# Swapping side chains in a minibinder against a CENP-V/GFA domain-containing protein

The starting design is a helical minibinder of 65 residues, modelled against a CENP-V/GFA domain-containing protein. The target sequence may cover just one domain of that protein.

Target: MSKTYSGSCHCGLIKFEVLADIDHLRECNCSICIRRGALNFRVPAENLTVLTPLENAVLYQWGSETAEDYFCPKCGILPFRKPSQLTKAEIEAGKIPFTGWAVNARCLSGLNISQIPIVKIDGASL

Starting design: GSSDYEPLTEEEIEAMVARFPNEEGKEVFRRNARVYRRQKYSGRQMRAIHARPLAYFEREAAAAQ

This is the structural model for those sequences.
Amino acid sequence: MSKTYSGSCHCGLIKFEVLADIDHLRECNCSICIRRGALNFRVPAENLTVLTPLENAVLYQWGSETAEDYFCPKCGILPFRKPSQLTKAEIEAGKIPFTGWAVNARCLSGLNISQIPIVKIDGASL
Amino acid sequence: GSSDYEPLTEEEIEAMVARFPNEEGKEVFRRNARVYRRQKYSGRQMRAIHARPLAYFEREAAAAQ
Repeated sequence: MSKTYSGSCHCGLIKFEVLADIDHLRECNCSICIRRGALNFRVPAENLTVLTPLENAVLYQWGSETAEDYFCPKCGILPFRKPSQLTKAEIEAGKIPFTGWAVNARCLSGLNISQIPIVKIDGASL
Repeated sequence: GSSDYEPLTEEEIEAMVARFPNEEGKEVFRRNARVYRRQKYSGRQMRAIHARPLAYFEREAAAAQ
């Protein structure tokens, strides 16, 4: 059942609310995700509401620049991202693009992460 | 707005801005709505995103009194 969670970076420059049914967390092994230490969950784009100016966050992109990582320039926390878009091969194989947000569960208040199953995602093979 | 599938127009954004209780909330809403419009969010998505902040900004304004 979906609930509304409050979340923020550490210093409060980025504050948000997210409507989600958090039944698992994703741990990706790609080079940036491993360094971030993030445990993400996915929501449709309309389920994340940023309560501070979204432009307070700095956008980081690399490689194909289809993924969008938003981080706080003051405290360094990355509370949410837009995952990479599909390659041509993936589209031709019939994969469905995800157009919503991946949100870092560690940034939410009141969430007991230890009770939530973690699914390992093999992003390094992409 | 005029369509669930099209982004809100500038006119529709300003109408929603008028519903916010204070100037800080209005400015945050306006700036973020323009980002979502550039990113081609549908009008349905934009309305859903902003239905929750009205209550938040009302609580923040009350707490500042």

The binder meets the target with its second and third helices and the loop between them. Helix 2 lies along the target from Val50 to Glu55, while the loop reaches target Ala45, Lys82 and Trp101. Helix 3 covers target Glu46, Thr49 and Leu51, and its Arg59 forms a salt bridge with target Glu17.

All structures and outcomes here are computed rather than measured, and each effect reflects how a prediction model rates the interface. Every variant is compared with the parent sequence, meaning the best design up to that point.

## Arg31→Tyr

Binder Arg31, in helix 2, rests on target Pro53 and forms a salt bridge with target Glu55. What happens with tyrosine in its place?

Result: Predicted affinity falls sharply, and the swap is dropped. The model cannot place this variant reliably, so its contacts are unknown. Tyrosine could lie against a proline, but it has no positive charge to offer Glu55, which may account for the loss.

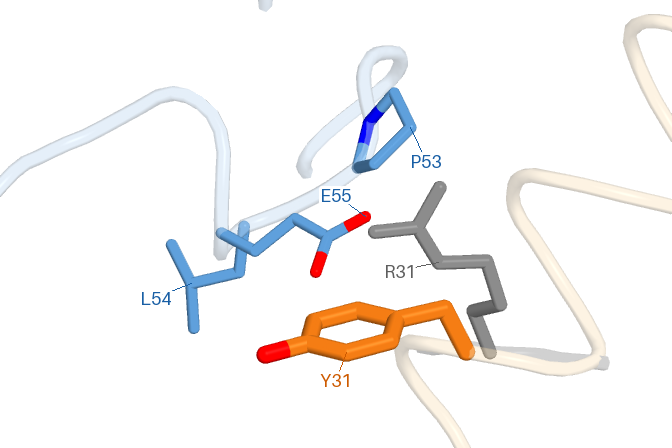
Arg31→Tyr, with the old side chain in gray, the new one in orange and target Pro53, Leu54 and Glu55 in blue. The close-ups each come from a single predicted structure, whose polar contacts are dashed; the discussion ignores those that don't recur across predictions.

## Lys40→Gly + Tyr41→Val

In the binder's loop, Lys40 makes no lasting contact, while Tyr41 touches target Ala45 and hydrogen bonds to target Lys82 and Trp101. How do glycine and valine fare here?

Result: The pair comes out behind in the prediction and is set aside, with no dependable binding geometry. Valine's side chain cannot make tyrosine's hydrogen bonds, and glycine may loosen the loop, but the two effects cannot be separated.

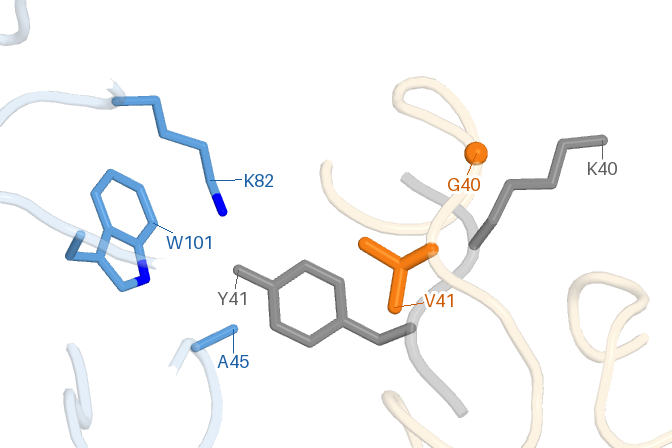
Lys40→Gly + Tyr41→Val, shown with target Ala45, Lys82 and Trp101.

## Tyr41→Gln

Binder Tyr41 uses its side chain to link to target Lys82 and Trp101. Can glutamine, which also forms hydrogen bonds, take its place?

Result: Computed binding goes far down, so tyrosine stays. The modelled complex is too uncertain to read. Glutamine is shorter and more flexible, and may fail to hold its polar group where the ring holds the hydroxyl.

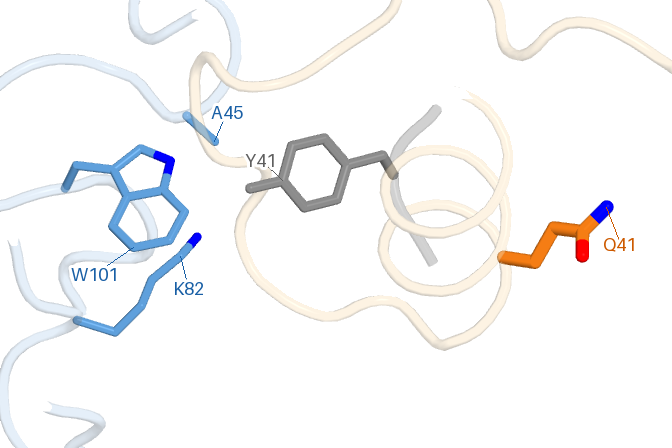
Tyr41→Gln, overlaid on the parent's pose beside target Ala45, Lys82 and Trp101.

## Arg52→Ile

Binder Arg52, in helix 3, hydrogen bonds to target Thr49 and to the backbone of target Glu46 and Asn47, and also leans on Asn47. What does isoleucine do here?

Result: Predicted affinity falls, and the parent sequence stands. No clear arrangement of the two chains emerges. A short, nonpolar side chain presumably gives up the hydrogen bonds that arginine makes in the starting design.

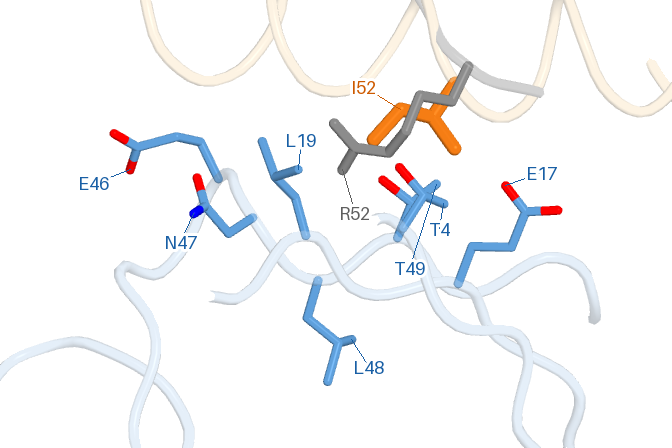
Arg52→Ile among target residues including Glu46, Asn47 and Thr49.

## Tyr41→Phe

Phenylalanine keeps the ring of binder Tyr41, which lies by target Ala45, Lys82 and Trp101, but has no hydroxyl. How does it compare?

Result: This variant comes out far behind in the prediction and is discarded. Its position on the target is unresolved, but since only the hydroxyl differs, the starting design probably depends on that group's hydrogen bonds.

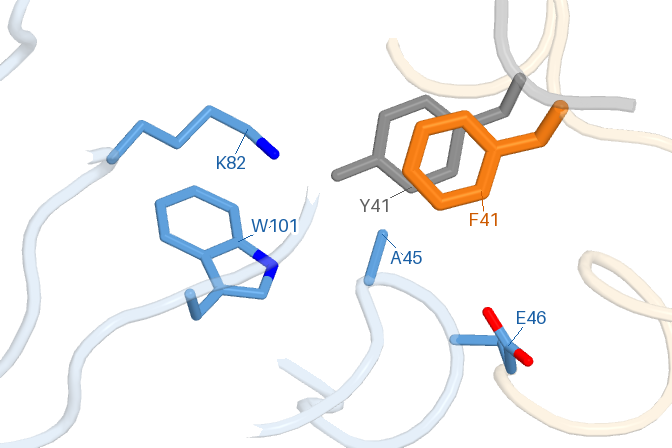
Tyr41→Phe beside target Ala45, Glu46, Lys82 and Trp101.

## Gln45→Tyr

Binder Gln45, in helix 3, lies against target Glu46 and hydrogen bonds to it. What follows from putting tyrosine there?

Result: Computed binding goes down steeply, and the swap is not kept. There is no trustworthy structure to inspect, though a large, rigid ring may fit poorly where a slim, flexible chain meets Glu46.

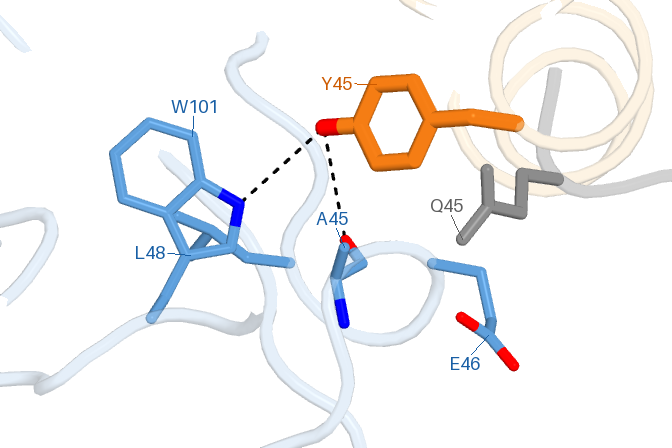
Gln45→Tyr with target Ala45, Glu46, Leu48 and Trp101.

## Tyr36→Phe

Binder Tyr36, in helix 2, only grazes target Leu48, Val50 and Leu54. How does phenylalanine do beside these nonpolar residues?

Result: It comes out behind in the prediction, leaving the parent sequence unchanged. The model finds no convincing placement, and the faint original contacts do not explain why the hydroxyl should matter.

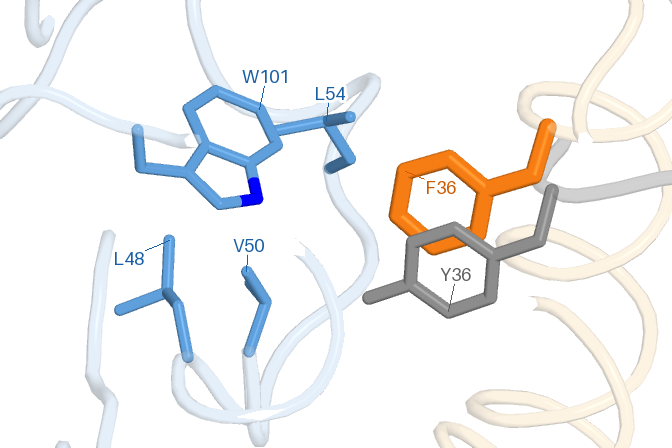
Tyr36→Phe near target Leu48, Val50, Leu54 and Trp101.

## Tyr41→Met + Gln45→Glu

Binder Tyr41 hydrogen bonds to target Lys82 and Trp101, and binder Gln45 to target Glu46. What is the effect of methionine and glutamate together?

Result: Predicted affinity falls, so this pair is dropped. The binding mode is uncertain. Methionine lacks the tyrosine hydroxyl and glutamate brings a negative charge near Glu46, but this variant cannot assign the loss to either.

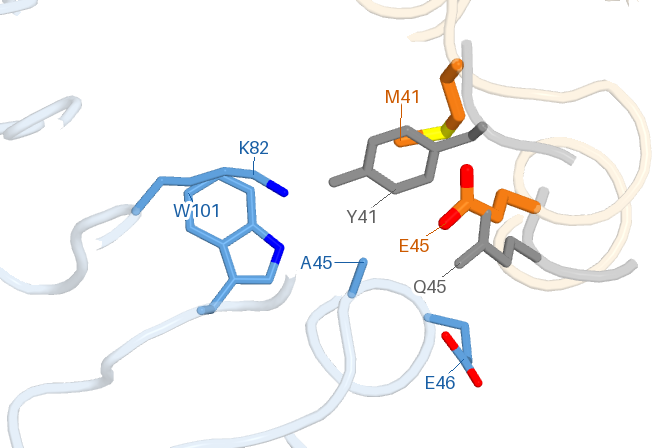
Tyr41→Met + Gln45→Glu with target Ala45, Glu46, Lys82 and Trp101.

## Asn32→His

Binder Asn32, in helix 2, hydrogen bonds to the backbone of target Val50, Thr52 and Leu54 while nestling against Pro53 and Leu54. Can histidine fill this role?

Result: Computed binding goes down by a wide margin, and asparagine stays. No reliable contacts can be read for histidine. Backbone groups have little freedom to adjust, so they probably suit the small amide better than a bulkier ring.

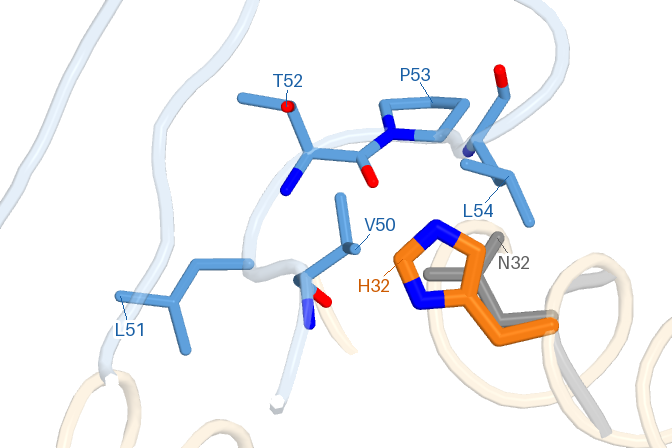
Asn32→His, superimposed on the parent's pose along target Val50 to Leu54.

## Tyr41→Gln + Arg52→Tyr

Binder Tyr41 contacts target Ala45, Lys82 and Trp101, and binder Arg52 contacts target Glu46, Asn47 and Thr49. What if they become glutamine and tyrosine?

Result: The variant lands far behind in the prediction, has no settled geometry, and is rejected. Tyr41→Gln causes a large predicted loss by itself, so little can be learned about tyrosine at position 52.

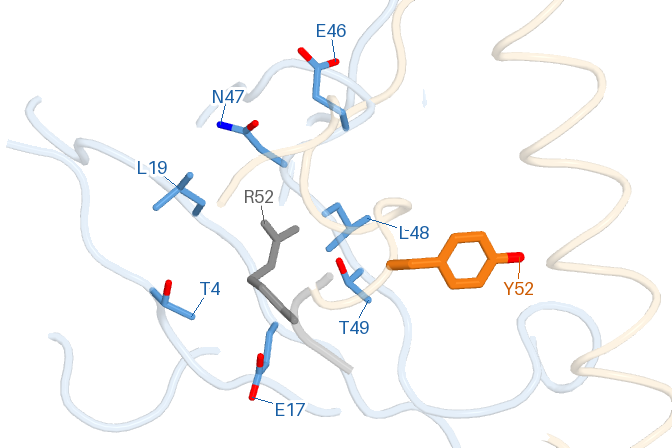
Arg52→Tyr, overlaid on the parent's pose near target Glu46, Asn47 and Thr49.

## Leu54→Lys

The binder's own Leu54, in helix 3, has no consistent contact with the target. Does lysine there make a difference?

Result: Predicted affinity falls heavily, and leucine is retained. The complex is poorly defined, and interface contacts offer no explanation. One possibility is that this leucine supports the binder's fold in a way a charged residue cannot.

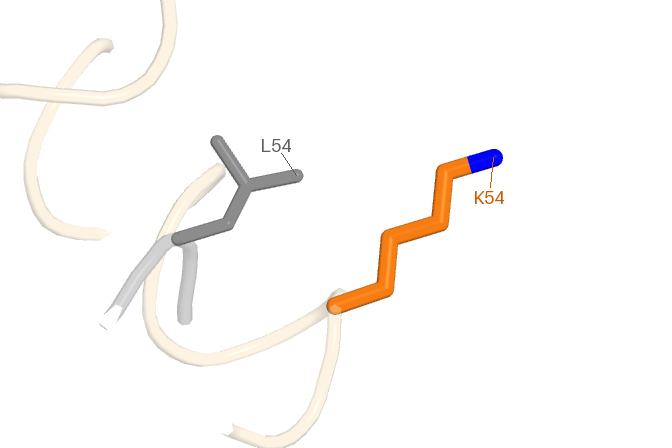
Leu54→Lys, placed on the parent's pose, with no target residue near enough to draw.

## Ala48→Lys + Ile49→Tyr

Binder Ala48 and Ile49, in helix 3, both touch target Glu46. Ile49 also meets target Thr49 and makes a backbone hydrogen bond to it. How does the site respond to lysine and tyrosine?

Result: Computed binding goes down, and neither swap is kept. The model gives no firm placement. Lysine could in principle pair with Glu46, but two larger side chains may crowd this patch, and either could be responsible.

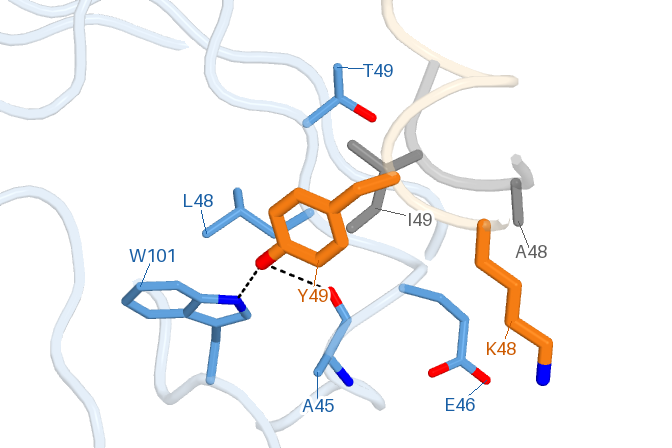
Ala48→Lys + Ile49→Tyr beside target residues including Glu46, Leu48 and Thr49.

## Tyr36→Phe + Arg52→Leu

Binder Tyr36 brushes target Leu48, Val50 and Leu54, while binder Arg52 hydrogen bonds to target Glu46, Asn47 and Thr49. What comes of making both nonpolar, as phenylalanine and leucine?

Result: There is a large fall in predicted affinity, so the parent sequence holds. The new contacts cannot be established. Tyr36→Phe is already unfavorable alone, and losing arginine's polar contacts may add to the cost.

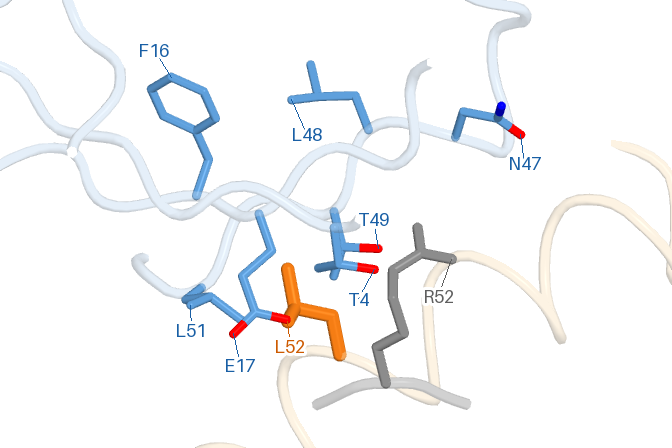
Arg52→Leu, superimposed on the parent's pose near target Glu17, Asn47, Thr49 and Leu51.

## Ile49→Val

Binder Ile49 sits against target Glu46 and Thr49, with a backbone hydrogen bond to the latter. What happens with valine, one carbon smaller?

Result: Predicted affinity rises, and this variant becomes the parent sequence. Val49 still touches Glu46 but no longer engages Thr49.

Elsewhere, binder Arg38 switches its salt bridge from target Glu55 to Glu68. Binder Val28 gains contact with target Leu51, and binder Arg31 settles against Glu55 as binder Val35 leaves it. Binder Tyr41 loses its hydrogen bond to target Lys82. These scattered changes suggest that the smaller side chain lets the whole binder seat itself a little differently.

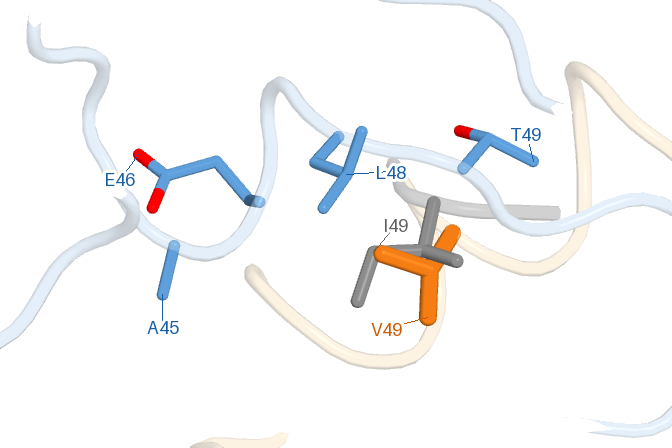
Ile49→Val with target Ala45, Glu46, Leu48 and Thr49.

## Gln45→Glu + Pro53→Leu

In helix 3 of the new parent sequence, Gln45 touches and hydrogen bonds to target Glu46, and Pro53 rests on target Thr49. How do glutamate and leucine compare?

Result: Computed binding goes up strongly, and both swaps join the parent sequence. Binder Leu53 covers target Leu51 as well as Thr49. Binder Glu45 still touches Glu46, but like charges now sit close together and the hydrogen bond is gone. Binder Val28 loses contact with Leu51, and binder Arg52 loses its hydrogen bond to Thr49.

Leucine offers more nonpolar surface and generally suits a helix better than proline, which could outweigh the charge repulsion. Neither swap is tested alone, however, so the gain belongs to the pair.

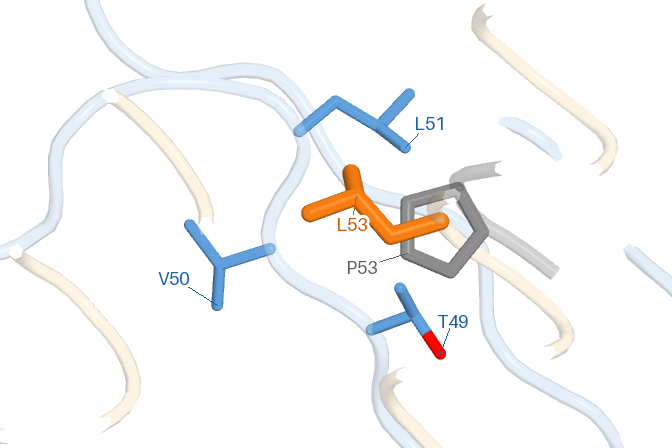
Pro53→Leu beside target Thr49, Val50 and Leu51.

## Tyr41→Met + Val49→Ile

Binder Tyr41 now lies on target Ala45 and hydrogen bonds to its backbone and to target Trp101, while binder Val49 touches target Glu46. What do methionine and a return to isoleucine bring?

Result: Predicted affinity is essentially unchanged, and the parent sequence is kept. Met41 touches Ala45 without the hydrogen bonds, and Ile49 touches Glu46. Binder Val28 regains target Leu51, binder Gln39 no longer rests on target Lys82 and Trp101, and binder Arg44 loses a salt bridge to Glu46.

The contacts alone do not explain the tie. Perhaps the interface carrying Glu45 and Leu53 depends less on Tyr41 than the starting one does.

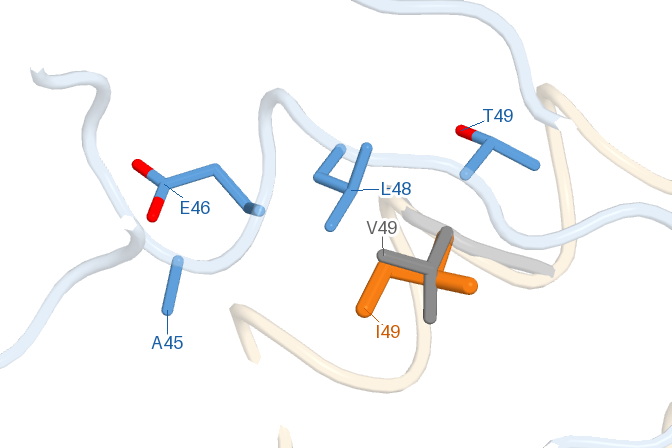
Val49→Ile with target Ala45, Glu46, Leu48 and Thr49.

## Ile49→Val + Gln45→Glu + Pro53→Leu

The best design overall carries these three swaps, all in helix 3, and comes out far ahead of the starting design in the prediction, with a confidently modelled interface.

Final design: GSSDYEPLTEEEIEAMVARFPNEEGKEVFRRNARVYRRQKYSGREMRAVHARLLAYFEREAAAAQ

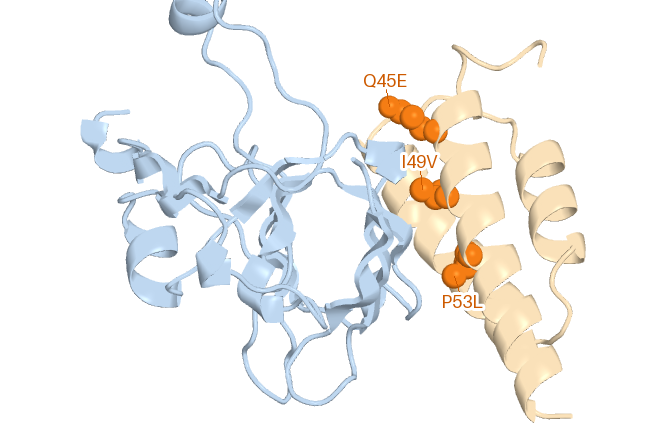
The whole final complex, with the target in pale blue, the binder in pale orange and the side chains that differ from the start as orange spheres.

## What does this target want from a binder?

Along binder helix 2, the predictions favor precise polar partners: a small amide at position 32 for the backbone of target Val50, Thr52 and Leu54, and arginine at 31 for target Glu55. In the final model, binder Arg34, Arg38, Arg44 and Arg59 also pair with target Glu55, Glu68, Glu46 and Glu17 respectively, though no swap tests them.

In the binder's loop, tyrosine is the safest choice at 41, where it reaches target Ala45 and Trp101. Methionine draws level only in the improved design, alongside Val49→Ile.

On helix 3, the predictions favor compact valine at 49, and leucine at 53 over target Thr49 and Leu51 in combination with glutamate at 45. Arginine fares better at 52 than any variant replacing it.

The predictions argue against tyrosine at 45, larger side chains at 48 and 49 together, and rings at 31 or 32. They also favor keeping binder Tyr36 and Leu54, which show that a residue with little or no target contact can still matter to computed binding.